# Side-chain changes in a minibinder against a DUF427 protein

The target is a DUF427 domain-containing protein from Actinomycetes.

Target sequence: MSTPDRPHLVPGPDHPIDIEPSSTRVVVTSGDATIADTTHALRLQESTYPPVYYLPPDAVNWEVLQRTDTRTYCPYKGEASYYSVHTPEGTIEDAVWTYEDPYPAVSQIARHLAFYPDRVDITAQ

Starting binder, 87 residues: RLLRLRAISVAELRRLQAEGKYLPVPPEPVKPSKNNPYAFADKNGEFKIVTSNGYFYRVTEADAEAIKKGKLRFISEEDGELEIEIL

Predicted structure:
Amino acid sequence: MSTPDRPHLVPGPDHPIDIEPSSTRVVVTSGDATIADTTHALRLQESTYPPVYYLPPDAVNWEVLQRTDTRTYCPYKGEASYYSVHTPEGTIEDAVWTYEDPYPAVSQIARHLAFYPDRVDITAQ
Amino acid sequence: RLLRLRAISVAELRRLQAEGKYLPVPPEPVKPSKNNPYAFADKNGEFKIVTSNGYFYRVTEADAEAIKKGKLRFISEEDGELEIEIL
Repeated sequence: MSTPDRPHLVPGPDHPIDIEPSSTRVVVTSGDATIADTTHALRLQESTYPPVYYLPPDAVNWEVLQRTDTRTYCPYKGEASYYSVHTPEGTIEDAVWTYEDPYPAVSQIARHLAFYPDRVDITAQ
Repeated sequence: RLLRLRAISVAELRRLQAEGKYLPVPPEPVKPSKNNPYAFADKNGEFKIVTSNGYFYRVTEADAEAIKKGKLRFISEEDGELEIEIL
């Protein structure tokens, strides 16, 4: 009855989210291994934050990714699913997130992959 | 010291958003294995946190600062009730 449901918030002037295709080359690596390399990322600009690149699934080396049971929830974007990255040095747990069925305001990033920059190396040139 | 909080209701969050109030989330999802809430101050100087489950909670300035610095231990979050220890 009074148990709060998970909120669904819509981007607006106080919390804008803008998504644009980008021709910037985005390369994701761990050590000598290349996890992704594309010039077709989506650049997500949220509020006053630095941009986050969402990479198309066809640009990612799926042989080194393992989907996990981990989930998080963003009130603006929806539920995120996670992948760990397998490297020769070991597994980097839950280093990759994706929104498989995001809310309409960010539907463009559906199934695109984003990476934690403190867990893998991301360059954008 | 233990901090037990009840989430801001969805009805109140929608009212706040309709009024143009600041309800940020972090630029990257809150990392699930740490359950470190994202602490922020709104435009009226009120302090809040948002968790990896998307619930918002009101906190004091001192607790928000401790949380922002990672000086916490997560205990549980169930049905919009959060328990953490401030270190």

The site consists largely of loops. It includes the target's N-terminal stretch from Thr3 to His15, its Tyr49, its Thr72–Cys74 strand with the following Pro75 and Tyr76, and a patch around its Tyr116. All structures and outcomes reflect a computed view of the interface, not laboratory measurements.

Each mutant is built on the working design, the best so far. Residues belong to the binder unless marked as the target's.

## 1. Gln17 to Phe, Glu46 to Tyr

Predicted affinity declines from the starting design. Helical Gln17 lies against target Leu9 and hydrogen-bonds to the backbone of target Val10. Phenylalanine cannot make that bond, a possible cost, although the mutant cannot be placed reliably.

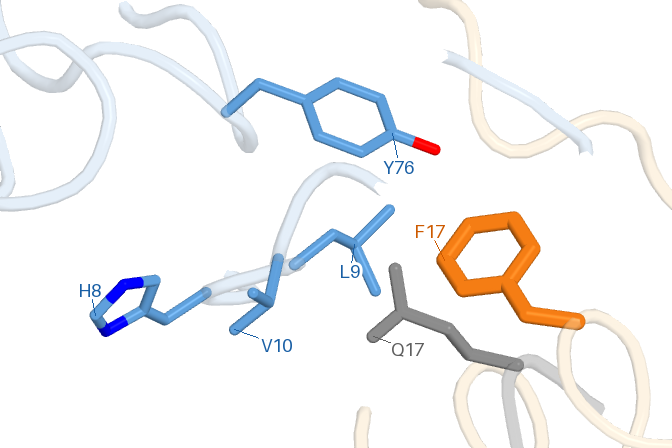
Gln17 to Phe, overlaid on the earlier pose, with the old side chain gray, the new orange, and target Leu9 and Val10 blue. These views use one predicted model apiece and draw its polar contacts as dashes; the discussion ignores those that don't recur across predictions.

## 2. Val10 to Lys, Leu13 to Phe, Gln17 to Asp

The modelled interaction suffers greatly. Val10 and Leu13 originally rest on target Pro7. Added charge and bulk may suit this nonpolar patch poorly, but no dependable binding geometry emerges.

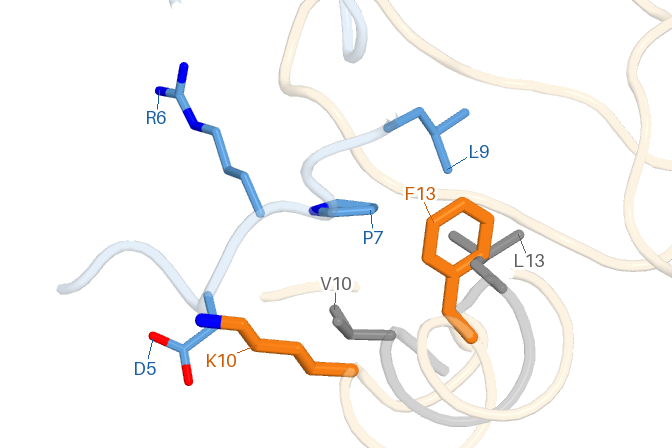
Val10 to Lys and Leu13 to Phe, with target Asp5 and Pro7.

## 3. Tyr22 to Glu, Val25 to Tyr, Glu28 to Phe

These changes boost predicted binding and are carried forward. In the binder's long loop, Tyr25 trades contact with target Tyr76 for packing and a hydrogen bond to the backbone at target Tyr73. Glu22 bonds to target Ser47. Phe28 meets target Trp97, Tyr116 and Pro117 as glutamate did, perhaps matching their rings better.

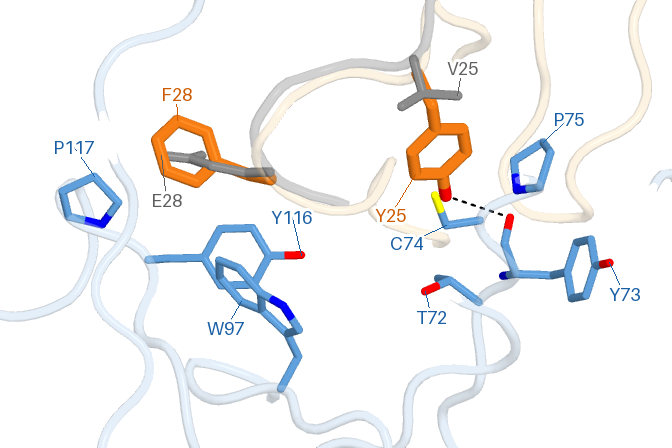
Val25 to Tyr and Glu28 to Phe, with target Tyr73 and Trp97.

## 4. Tyr25 to Val, Phe56 to Tyr

Predicted affinity improves, and both changes are kept. Val25 recovers target Tyr76 while releasing target Tyr73. Strand residue Tyr56 stays on target Leu9 and Pro75, and Phe28 gains target Val52. The new hydroxyl has no evident partner, so the gain's source is unclear.

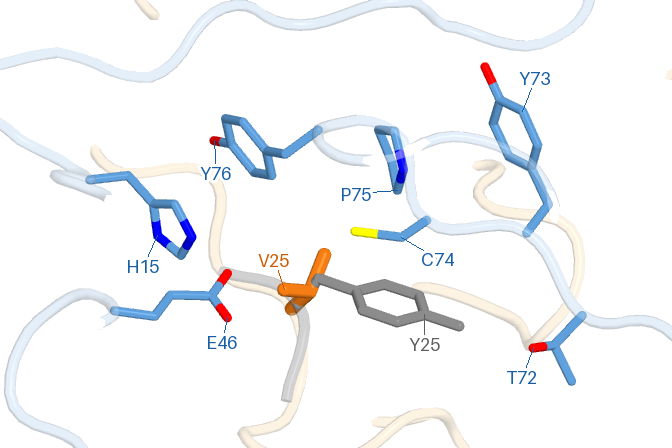
Tyr25 to Val, with target Tyr73, Pro75 and Tyr76.

## 5. Arg14 to Glu, Glu22 to Leu, Phe28 to Gln

The computed interaction suffers severely. Glu14 loses arginine's hydrogen bond to the backbone of target His8, and Gln28 retains only target Trp97. Leu23 also loses its backbone bond to target Tyr76, suggesting that the disturbance spreads along the loop.

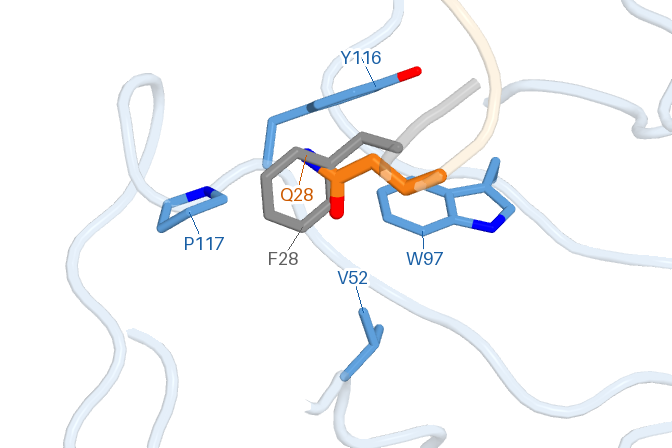
Phe28 to Gln, with target Val52, Trp97 and Tyr116.

## 6. Leu23 to Tyr, Val30 to Ile

In the working design, this pair impairs predicted binding. Tyr23 keeps the backbone bond to target Tyr76 but leaves target Leu9, and Arg14 releases target His8. Position 30 remains peripheral, making the lost leucine packing a plausible cause.

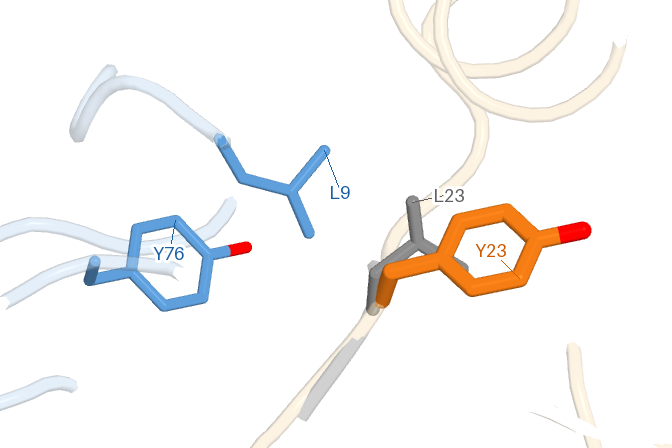
Leu23 to Tyr, with target Leu9 and Tyr76.

## 7. Leu13 to Phe, Val30 to Leu, Ser52 to Asn

Expected affinity declines. Phe13 reaches target Leu9, Leu30 bonds through its backbone to target Tyr116, and Asn52 preserves the backbone pairing with target Tyr73. However, Gln17 and Leu23 both leave target Leu9, and Gln17 loses its hydrogen bond, possibly because the new ring crowds them.

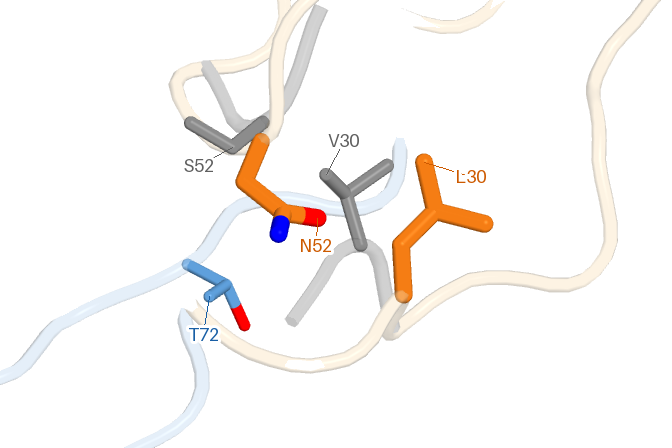
Ser52 to Asn and Val30 to Leu, with target Thr72.

## 8. Lys21 to Arg, Val25 to Tyr, Lys31 to Arg

The modelled interaction benefits, and this mutant becomes the working design. Tyr25 again bonds to the backbone of target Tyr73, which now also pairs with the Gly54 backbone. This firmer hold on the strand may outweigh losses elsewhere. Arg31 lacks lysine's salt bridge to target Asp118, and Phe28 leaves target Trp97 and Tyr116.

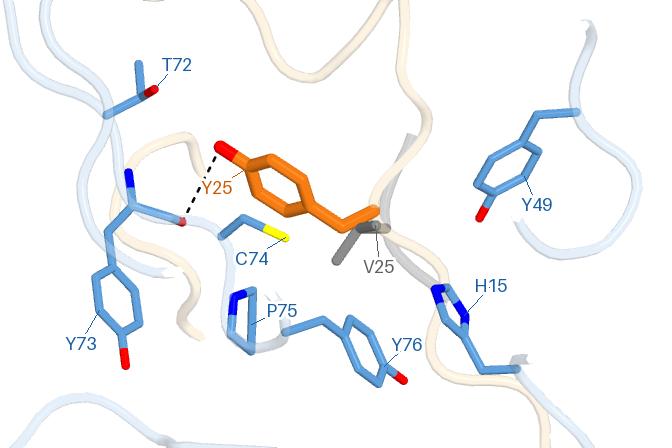
Val25 to Tyr, with target Tyr49, Tyr73 and Pro75.

## 9. Gln17 to Met, Leu23 to Tyr, Tyr25 to Ser

These changes sharply impair predicted binding. Ser25 finds hydrogen bonds to target His15 and Glu46 but no longer covers target Tyr73 through Pro75, and the Gly54 pairing disappears. Met17 lacks the bond to target Val10, while Tyr23 again leaves target Leu9.

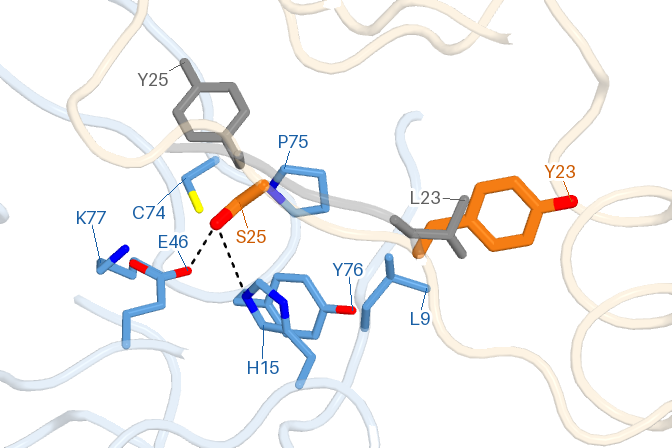
Tyr25 to Ser and Leu23 to Tyr, with target Leu9, His15 and Glu46.

## 10. Val10 to Ala, Gly20 to Asp, Leu23 to Tyr

Predicted affinity declines steeply. Ala10 still touches target Pro7, but Tyr23 detaches from target Leu9 and Tyr76, and Pro26 and Gly54 lose their contacts. Replacing flexible Gly20 may also strain the start of the loop.

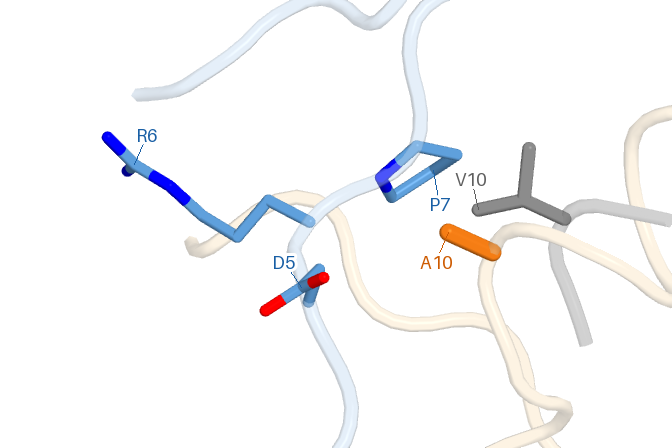
Val10 to Ala, with target Asp5, Arg6 and Pro7.

## 11. Phe28 to Leu, Asn53 to Arg, Asp79 to Val

The computed interaction suffers badly, and the binder's placement becomes uncertain. These loop positions previously graze the target at most, so their contacts do not explain the result. Repulsion between Arg53 and target Arg6 is one possibility.

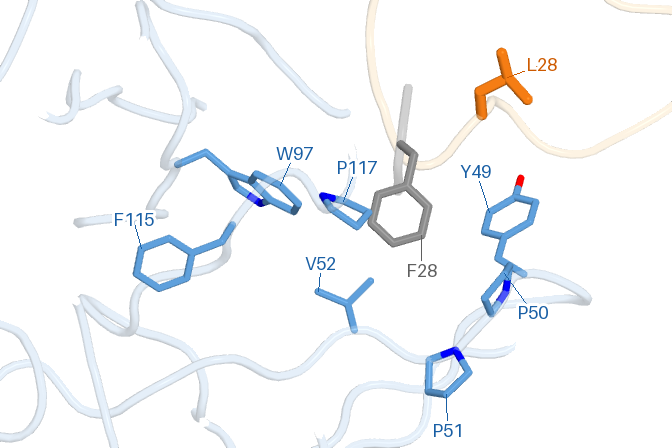
Phe28 to Leu, overlaid on the earlier pose, with target Val52 and Trp97.

## 12. Gly20 to Phe, Pro26 to Met

This pair greatly impairs modelled binding. Met26 gives up proline's packing against target Tyr49, the binder shifts, and Gln17 and Leu23 lose their hydrogen bonds. Glycine permits unusual turns and proline restricts the backbone, so either replacement could reshape the loop.

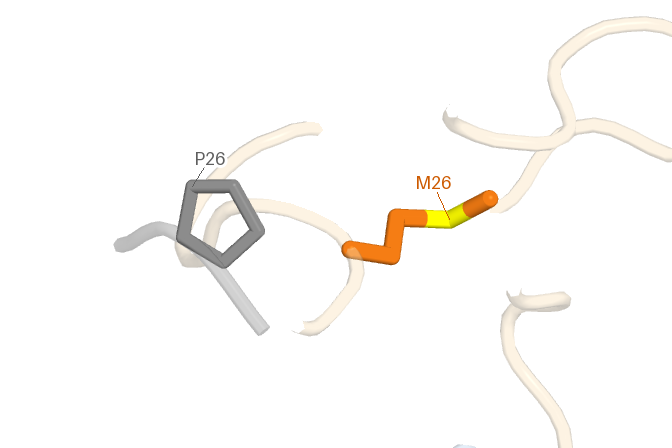
Pro26 to Met, with the old binder overlaid on the new pose and no target residue near enough to draw.

## 13. Tyr25 to Val, Phe28 to Gln, Val50 to Met

Predicted affinity shows little departure from the working design, which is retained. Val25 gives up target Tyr73, while Gln28 settles against target Trp97, Tyr116 and Pro117, and Pro29 rejoins that patch. Gains and losses may cancel. Met50 makes no lasting contact.

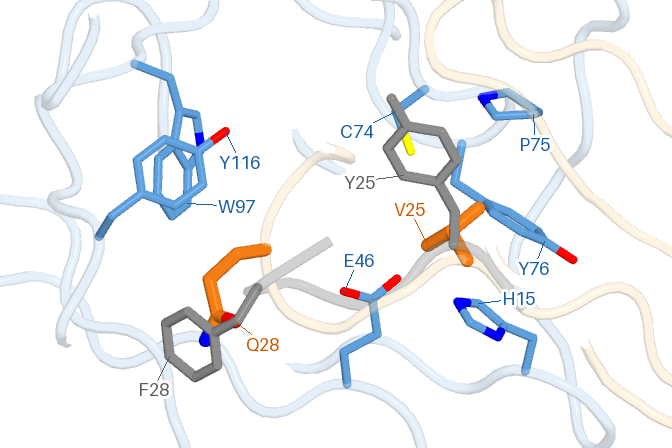
Tyr25 to Val and Phe28 to Gln, with target Pro75, Trp97 and Tyr116.

## 14. Arg14 to Phe, Gly54 to Trp, Tyr55 to Phe

The predicted interaction suffers heavily, leaving no reliable complex. Tryptophan may obstruct the close backbone approach of Gly54 to target Tyr73. Phe14 cannot reproduce arginine's bond to target His8, and position 55, previously against target Arg6, loses its hydroxyl.

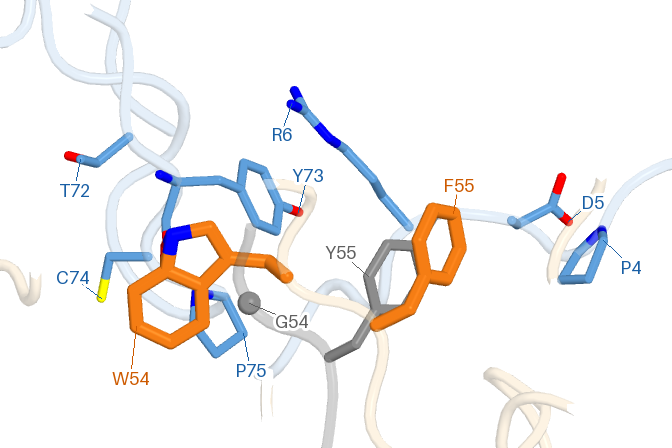
Gly54 to Trp and Tyr55 to Phe, with target Arg6 and Tyr73.

## 15. Gln17 to Phe, Pro27 to Phe, Pro32 to Ser

These changes strongly impair expected binding. Phe17 spreads across target Leu9, Asp14, His15 and Tyr76 but forfeits the bond to target Val10. Phe27 moves from target Tyr49 to target Val52 and Trp97. Broader packing apparently cannot offset losing the hydrogen bond and the prolines' rigidity.

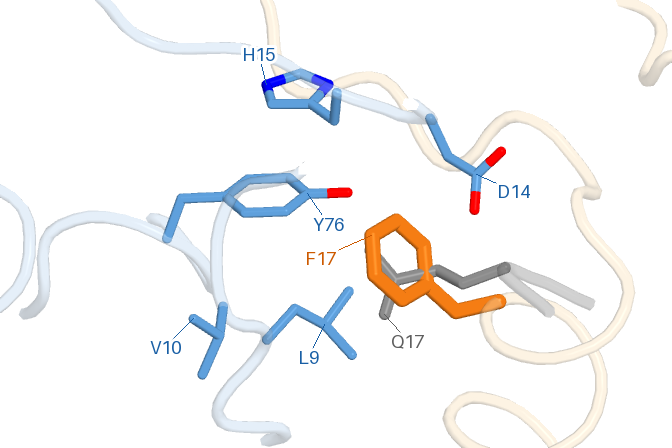
Gln17 to Phe, with target Leu9, Val10 and His15.

## 16. Pro24 to Phe, Tyr56 to Phe

Computed affinity falls far below the working design's. Phe24 meets target Tyr49 as Pro26 leaves it, and Phe56 adds contact with target Pro7 and Leu9. The contacts offer little explanation, though a looser loop or the missing hydroxyl could contribute.

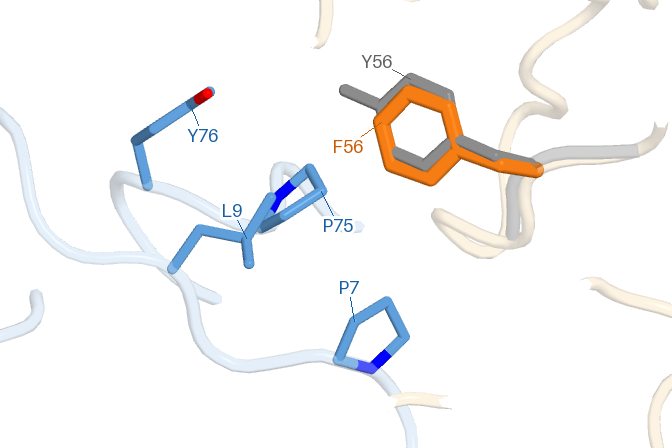
Tyr56 to Phe, with target Pro7, Leu9 and Pro75.

## 17. Gln17 to Ile, Glu19 to Ala, Arg31 to Leu

The modelled interaction suffers. Leu31 removes a positive charge near target Arg119 and lies against target Tyr82, Asp94 and Tyr116. Yet Ile17 cannot bond to target Val10, and Pro26 leaves target Tyr49, losses that may matter more.

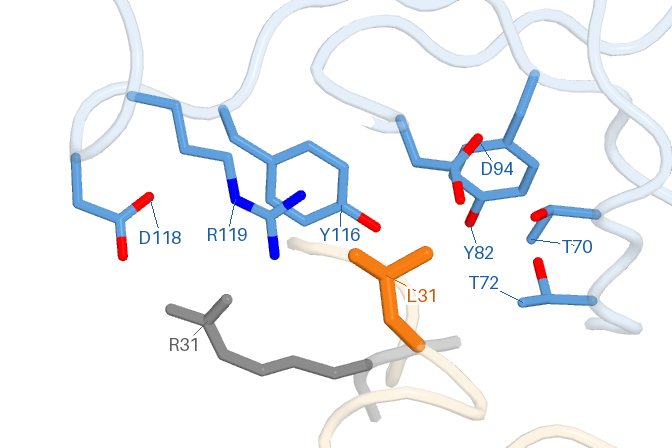
Arg31 to Leu, with target Tyr82, Tyr116 and Arg119.

## 18. Arg14 to Phe, Phe28 to Asp

This pair impairs predicted binding. Phe14 exchanges the bond to target His8 for packing against target Leu9. Asp28 gains hydrogen bonds to target Tyr54, Trp97 and Tyr99, which may not repay the cost of stripping water from its carboxylate.

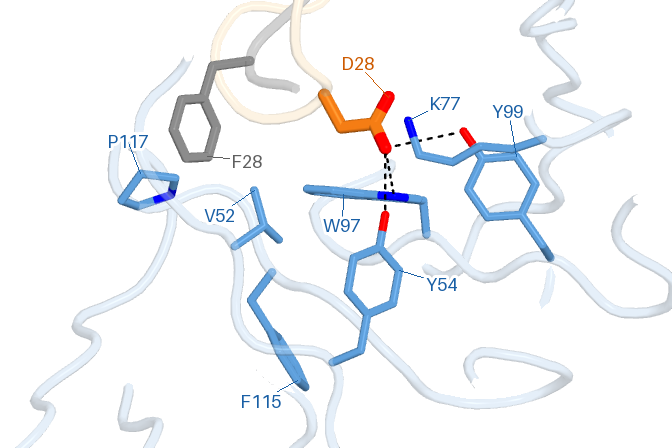
Phe28 to Asp, with target Tyr54, Trp97 and Tyr99.

## 19. Pro26 to Met, Ser52 to Leu

Predicted affinity declines sharply. Met26 again loses target Tyr49, and Leu52 abandons target Thr72 and the backbone pairing with target Tyr73. The binder shifts, taking Gln17 and Leu23 off target Leu9, which suggests that these anchors depend on one another.

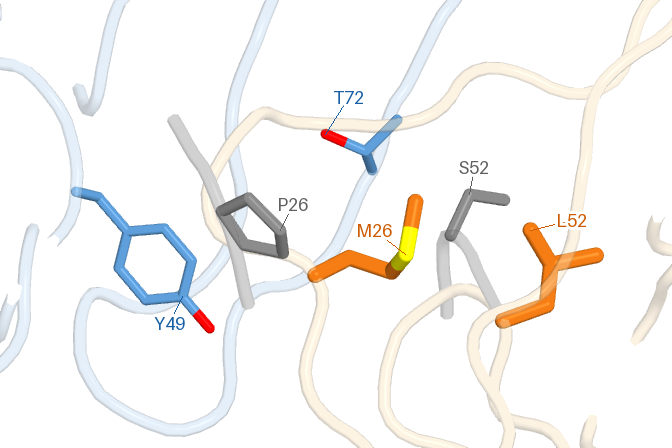
Ser52 to Leu and Pro26 to Met, with target Tyr49 and Thr72.

## What the predictions favor

Mutant 8 is the best design, with predicted binding far better than at the start. It carries Lys21 to Arg, Tyr22 to Glu, Val25 to Tyr, Glu28 to Phe, Lys31 to Arg and Phe56 to Tyr, and its interface is modelled with confidence.

Final sequence: RLLRLRAISVAELRRLQAEGRELPYPPFPVRPSKNNPYAFADKNGEFKIVTSNGYYYRVTEADAEAIKKGKLRFISEEDGELEIEIL

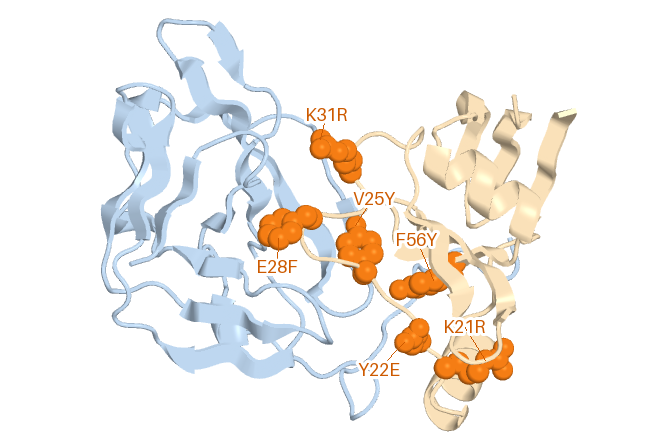
The final complex, with the target pale blue, the binder pale orange and side chains that differ from the start as orange spheres.

Because every mutant combines changes, preferences at single positions are inferred. Along the target's N-terminal loop, the predictions favor aliphatic Val10, Leu13 and Leu23 against target Pro7 and Leu9, with Arg14 and Gln17 supplying hydrogen bonds to the target backbone.

At the target strand, they favor small residues, Ser52 and Gly54, for backbone pairing with target Tyr73. Nearby, Tyr55 rests on target Arg6 and Tyr56 on target Pro75. Position 25 should cover target Cys74 and Pro75, and both tyrosine and valine appear in improved mutants. Prolines 26 and 27 hold the loop against target Tyr49.

The predictions disfavor mutants with a nonpolar residue at 17, tyrosine at 23, bulk at 52 or 54, or replacements for Arg14, Gly20 or the loop prolines tested. Extra contact around target Trp97 and Tyr116 appears dispensable and is not expected to justify disturbing the other anchors.